The target is dTDP-4-dehydrorhamnose 3,5-epimerase.

Target sequence: MTQKFEFRELEMKGAYEIIPFYATDIRGGFIKDYNIDVFNQNGIDHELKEAFYTISKKGVIRAMHFQFMKQQAKLIRCISGHVYDVIIDLRPDSPTFGKWQGFDLTGENLKTLYIPQFFGHGYLVLEDSVVSYKCSEVFYGGGDAGIIYNDPDMAIEWPFEKIGGIENLIISEKDKNLMSLKEYLEKV

Starting binder sequence: QPKRPLSYLEHSRFSDEASARLDALEKAGDPNAEEPAQRVVDEFRGLYPLPDETQAMIDDLLAFELEQFKQRRARRRARGEGDDDDQ

Modelled complex:
Amino acid sequence: MTQKFEFRELEMKGAYEIIPFYATDIRGGFIKDYNIDVFNQNGIDHELKEAFYTISKKGVIRAMHFQFMKQQAKLIRCISGHVYDVIIDLRPDSPTFGKWQGFDLTGENLKTLYIPQFFGHGYLVLEDSVVSYKCSEVFYGGGDAGIIYNDPDMAIEWPFEKIGGIENLIISEKDKNLMSLKEYLEKV
Amino acid sequence: QPKRPLSYLEHSRFSDEASARLDALEKAGDPNAEEPAQRVVDEFRGLYPLPDETQAMIDDLLAFELEQFKQRRARRRARGEGDDDDQ
Repeated sequence: MTQKFEFRELEMKGAYEIIPFYATDIRGGFIKDYNIDVFNQNGIDHELKEAFYTISKKGVIRAMHFQFMKQQAKLIRCISGHVYDVIIDLRPDSPTFGKWQGFDLTGENLKTLYIPQFFGHGYLVLEDSVVSYKCSEVFYGGGDAGIIYNDPDMAIEWPFEKIGGIENLIISEKDKNLMSLKEYLEKV
Repeated sequence: QPKRPLSYLEHSRFSDEASARLDALEKAGDPNAEEPAQRVVDEFRGLYPLPDETQAMIDDLLAFELEQFKQRRARRRARGEGDDDDQ
């Protein structure tokens, strides 16, 4: 009868890997990927203010984003497809500042990430995907920022071989022109 | 005194404080809350001698916060939960 969620706190304290409640019957499945009481009982205070989806082709990268005003915590899940999702701890006083971790998020594995405020977030799309966001704060363009996906000090290891090589990368002009991690450190 | 740009942490704290003040006004249920909300915005706009670039960013943020406040209030009135029932 208990609707089971599994929470695993990451080495970057405050971030979590979560397996949502999932049940099946002859009709298919039921996934509950958020419940305020369950999250509060696990030490996560995540009140949703905005939710949205991205729909992306294989080869798309969306990285590495944060909002420095109207700071967002995010609950991220791949509803359909496969993305390599990366988070990086950007909290200036954190003992894990600059540490990143990548995750294979798929529709089948149901893996969900809770990403605190002052983390950078992005992903490389390995198969055409729908990614769900549940955010603690609304988008605010004046606070929208990021760090370039290939910053040498972040040193993120993107699996470009899984999209047939970096020449197949699809990236927005905005994301091509993001700041460096060093520039971020000068601004915090 | 020389002006200086706010850091990202200072911007974040400023944003959080403004949001918290406006949230408190909304929770208080004052039927005339838009006027006090405007005064909060005006107070925050005047807090620091800032470079023109930083002042523009803060002005934009505060306008955004006030608009969000007004929209939430308008939705509550449309649902009949509103402050128009002043006793």

All structures and binding effects described here are computed, and only experiments could confirm them.

We begin with D60F, using the starting binder as the template, the design to beat. Binder D60, in helix 3, hydrogen-bonds to target Y140. As for this mutant, it ends up binding far worse in the prediction and is discarded. It cannot be placed reliably on the target, but phenylalanine cannot make the side-chain hydrogen bond, which may explain the loss.

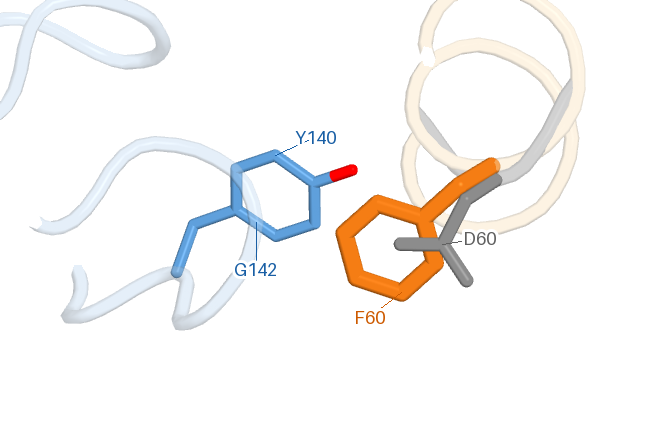
D60F laid onto the template's pose near target Y140 and G142, with the old side chain gray, the new one orange and target residues blue. These views use one predicted model apiece and draw its polar contacts as dashes; the discussion ignores those that don't recur across predictions.

Y8L changes a helix 1 tyrosine that lies against target F66, F68, M179, Y184, K187 and V188. With Y8L, the modelled binder appears to bind about as tightly, and the template stays. Leucine gives up target F66 and M179 but keeps the other contacts and a backbone hydrogen bond to K187, so a smaller hydrophobic side chain seems sufficient.

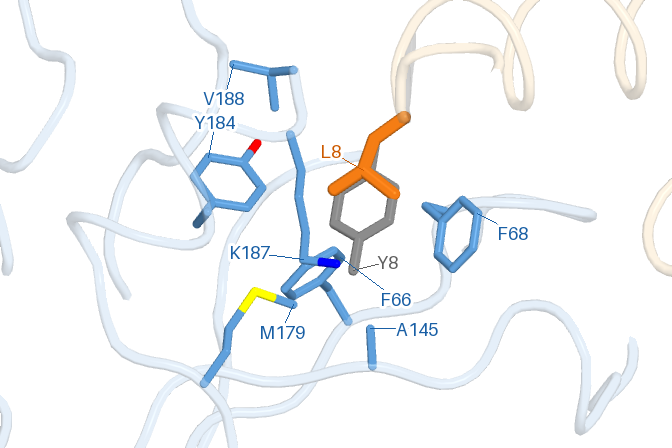
Y8L among target F66, F68, M179, Y184, K187 and V188.

P5E/S12A alters a loop proline with no lasting target contact and a helix 1 serine resting on target F118. This variant, set against the template, is predicted to be a far stronger binder and replaces it. A12 touches target Q71 and F118 and forms a backbone hydrogen bond with F68, while binder D16 gains a hydrogen bond to target Q71. E5 stays off the interface, so a snug fit of alanine is the likelier cause, though neither mutation is tested alone.

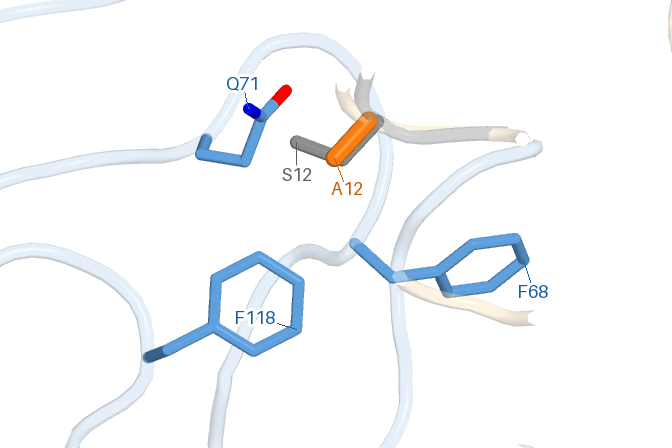
S12A beside target F68, Q71 and F118.

A12L/S19T/F64M changes that alanine, a serine hydrogen-bonded to target K70, and a helix 3 phenylalanine covering target K70, V138 and Y140. The sequence containing these mutations is computed to bind far more loosely, with no dependable binding geometry. Leucine may be too large so near the target backbone, but the other mutations could also contribute.

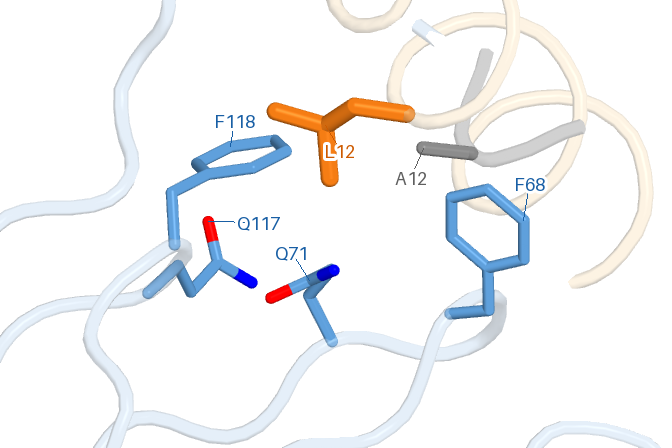
A12L beside target F68, Q71, Q117 and F118.

Y8W enlarges the tyrosine in the hydrophobic patch around target F68 and Y184. Carrying Y8W, the binder forms an interaction predicted to be weaker than the template's. Tryptophan keeps the old contacts and adds target A145, yet the hydrogen bonds from binder A12 to target F68 and binder D16 to target Q71 disappear. The larger ring probably nudges helix 1 out of position.

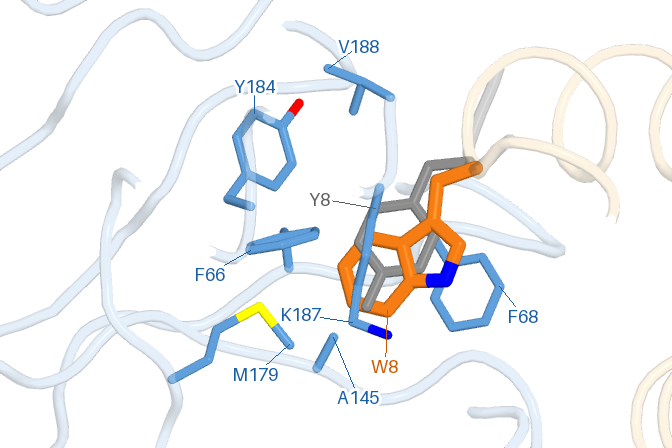
Y8W among target F66, F68, A145, M179 and Y184.

Y8G/L9I changes the same tyrosine and the neighboring leucine, which contacts target P92 and F118. If this mutant is tested, it is expected to come out far behind the template. No trustworthy complex emerges. Glycine likely leaves the hydrophobic patch uncovered and loosens the helix, although its effect cannot be separated from that of isoleucine.

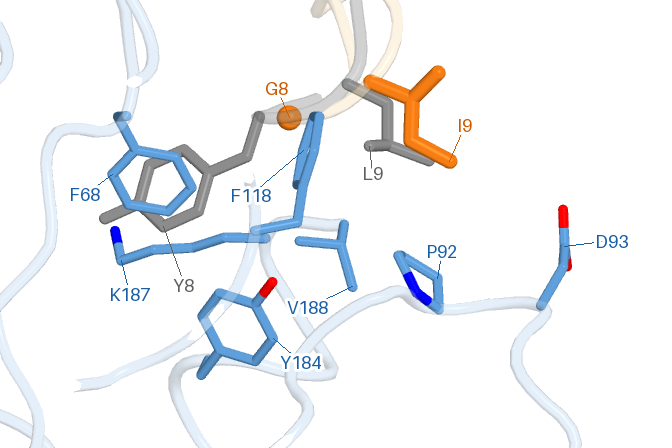
Y8G/L9I near target F68, P92, F118, Y184 and V188.

In D16K/L61V, the original aspartate bonds to target Q71, and the leucine, in helix 3, sits against target M69, K70 and Y140. As for this pair, the binder ends up with far worse predicted binding, and its placement is uncertain. Lysine reverses a charge in the vicinity of target K70, while valine is shorter than leucine and less suited to a helix. Either could be responsible.

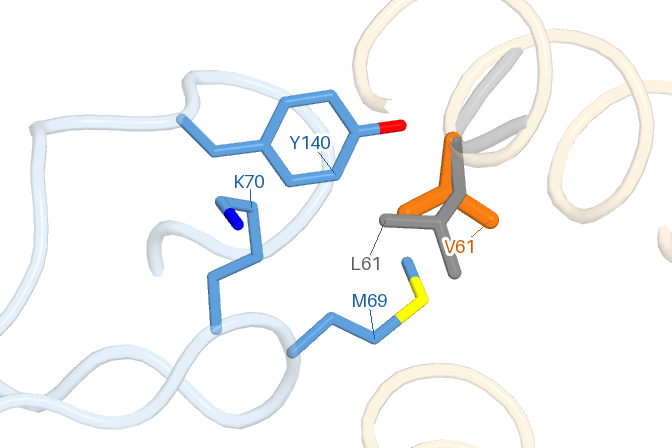
L61V beside target M69, K70 and Y140.

L9W/M57K/Q68W replaces the leucine on target P92 and F118, a helix 3 methionine on target F68, and a glutamine that grazes target V138. With these mutations, the modelled binder appears to bind less tightly. W9 keeps its partners, but K57 leaves target F68 and only brushes M69 and Y140, and binder W68 finds no stable partner. Trading a hydrophobic contact for a charge is a plausible cost.

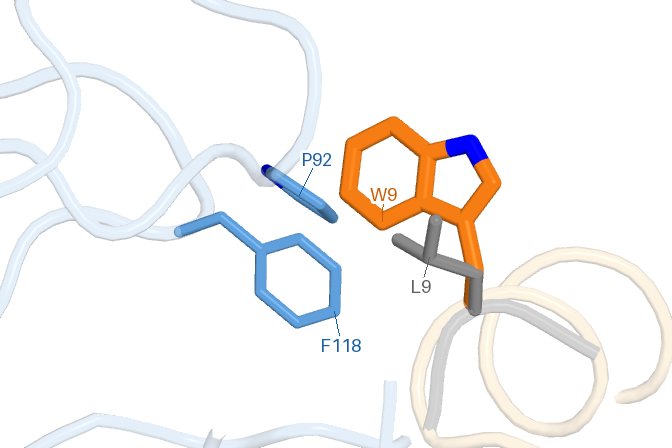
L9W beside target P92 and F118.

P51T changes a binder loop proline that makes no persistent contact with the target. The P51T variant, set against the template, is a stronger binder in the prediction and is carried forward alongside P5E/S12A. Threonine makes no persistent contact either, so the interface does not explain the gain.

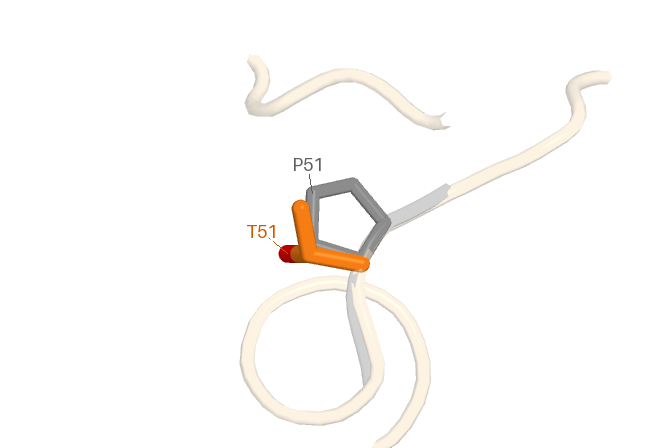
P51T, with no target residue near enough to draw.

H11M/D16Y/E65T alters a helix 1 histidine on target F68 and M69, the aspartate bonded to target Q71, and a helix 3 glutamate salt-bridged to target K70. The sequence containing them is predicted to bind more loosely. M11 retains only target F68, Y16 lies on target F118, and T65 hardly reaches target K70. Binder Y8 also loses its backbone bond to target K187. The lost polar links probably outweigh the new contacts.

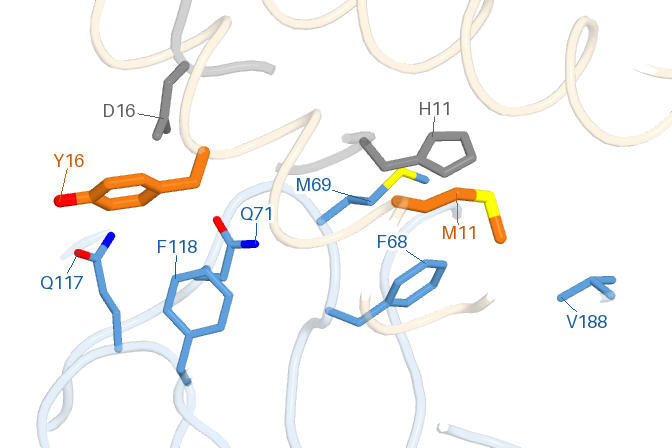
H11M/D16Y near target F68, M69, Q71 and F118.

Y8L/D16E/F64Y revisits the tyrosine in the hydrophobic patch, the partner of target Q71, and the ring on target K70, V138 and Y140. Carrying these mutations, the binder forms a weaker computed interaction than the template does. E16 still bonds to target Q71, but Y64 loses target V138, L8 loses target M179 and V188, and binder S19 releases target K70. Since Y8L alone was neutral earlier, suspicion falls on the other two.

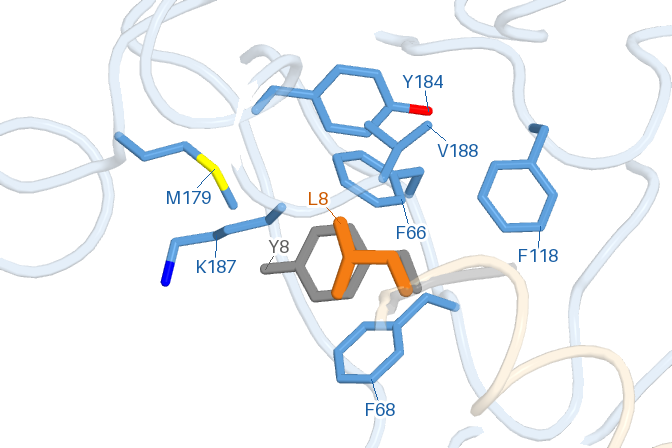
Y8L among target F66, F68, M179, Y184, K187 and V188.

Y8L/H11F/L61F combines the same change at position 8 with replacements for the histidine on target F68 and M69 and the leucine on target M69, K70 and Y140. If tested, this mutant is expected to come out ahead, and it becomes the template. Both phenylalanines keep their predecessors' partners, and L8 gives up only target M179. The rings may cover the surface around target M69 more fully, though neither is tested alone.

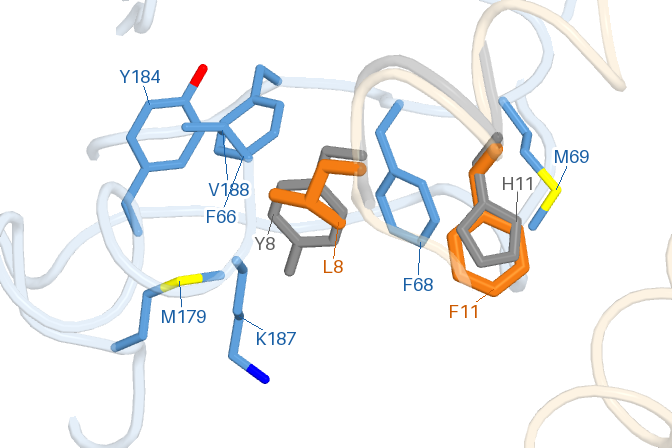
Y8L/H11F near target F66, F68, M69, Y184 and K187.

L8M/F64I changes the new leucine in the hydrophobic patch and the phenylalanine spanning target K70, V138 and Y140. As for this combination, the binder ends up binding far worse in the model. M8 reaches target M179, but I64 holds only target Y140, and binder A12, S15 and D16 each lose a hydrogen bond. Isoleucine, branched close to its backbone, probably cannot replace the broad ring, although M8 may also shift helix 1.

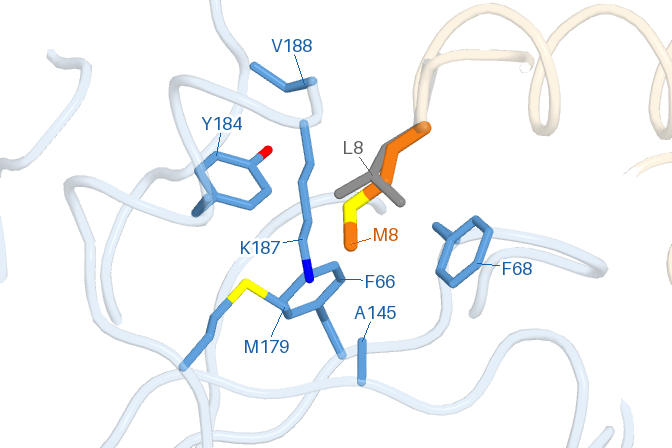
L8M among target F66, F68, M179, Y184, K187 and V188.

A12S/F61W alters the alanine nestled against target F68, Q71 and F118 and the phenylalanine on target M69, K70 and Y140. With this pair, the binder is predicted to bind far less tightly. S12 adds a hydrogen bond to target Q71 but loses the backbone bond to F68. Target K70 loses its contact with binder position 61 and its bonds to binder S15 and S19. Both sites seem to have little room for extra atoms.

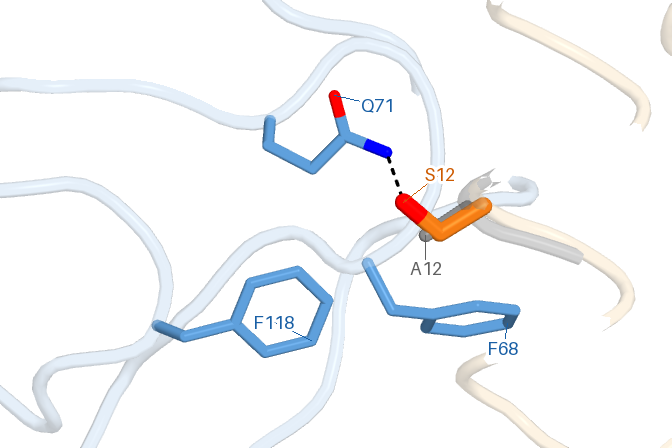
A12S beside target F68, Q71 and F118.

L9V/F11W/D60F replaces the leucine on target P92 and F118, the phenylalanine on target F68 and M69, and the aspartate bonded to target Y140. Set against the template, this variant is computed to be a far weaker binder. V9 trades its partners for target V188, W11 keeps the same ones, and F60 touches target Y140 without a hydrogen bond. D60F alone was damaging earlier, so it likely contributes here.

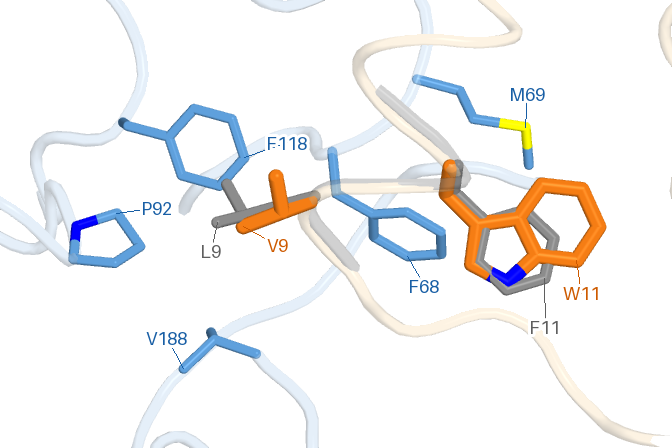
F11W and L9V near target F68, M69, P92, F118 and V188.

F64S/E65I changes two binder residues that lie against target K70, the glutamate also forming a salt bridge. The sequence containing this pair is predicted to bind more loosely. Binder S64 and Q68 now hydrogen-bond to that lysine, but I65 scarcely meets it and binder S19 lets go. The new bonds apparently do not repay the loss of the ring and the charge pair.

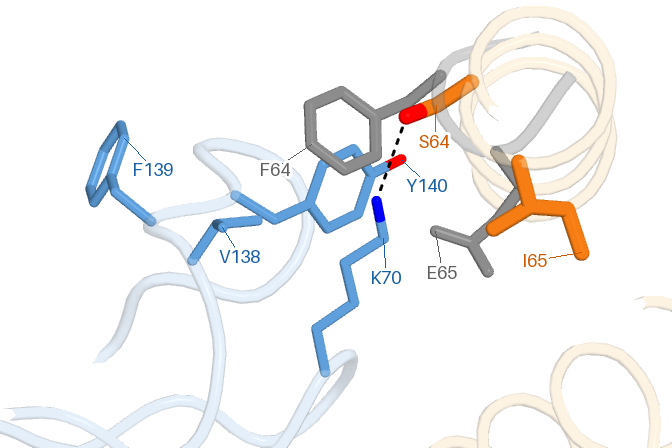
F64S/E65I near target K70, V138, F139 and Y140.

L8Y/A12H/F61L restores the earlier residues in the hydrophobic patch and beside target M69, and replaces the alanine bonded to target F68 and Q71. Carrying these mutations, the binder forms a modelled interaction weaker than the template's. Y8 and L61 resume their old contacts, while H12 touches target Q71 and F118 but makes neither backbone bond. Crowding at position 12 is a likely cause, perhaps together with the missing ring at 61.

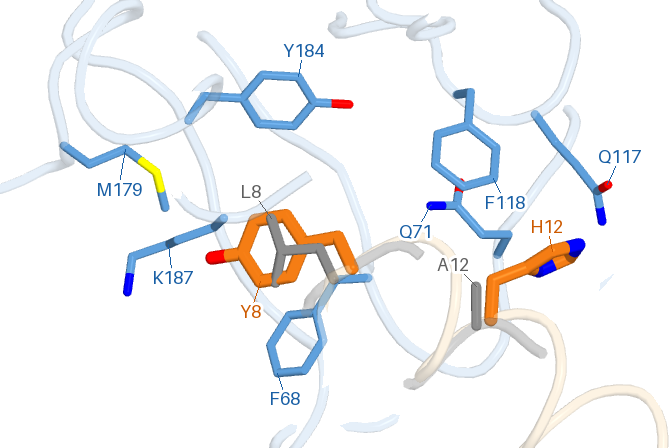
L8Y/A12H near target F68, Q71, F118, M179 and Y184.

The best design overall carries P5E/Y8L/H11F/S12A/P51T/L61F and is predicted to bind far better than the start.

Final sequence: QPKRELSLLEFARFSDEASARLDALEKAGDPNAEEPAQRVVDEFRGLYPLTDETQAMIDDFLAFELEQFKQRRARRRARGEGDDDDQ

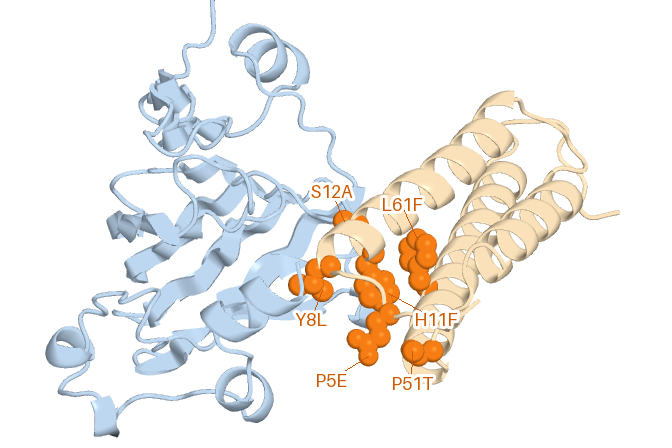
The final complex, with the target pale blue, the binder pale orange and side chains that differ from the start as orange spheres.

The predictions favor a binder that covers the target's hydrophobic surface with closely fitting side chains from helices 1 and 3. Binder position 8 takes leucine or tyrosine against target F68 and Y184, and L9 covers target P92 and F118. Position 12 does best as alanine, which seems to let the two backbones meet. Phenylalanines at 11, 61 and 64, together with M57, cover target F68, M69, K70, V138 and Y140. Around these, the favored polar links join binder D16 to target Q71, binder D60 to target Y140, and binder S15, S19 and E65 to target K70. Away from the interface, threonine is preferred to proline at 51.

The clearest things to avoid are phenylalanine at 60 and tryptophan at 8. With less certainty, because the mutations come in combinations, the predictions also disfavor glycine at 8, anything larger than alanine at 12, lysine at 16 or 57, valine or tryptophan at 61, and replacing F64 or E65.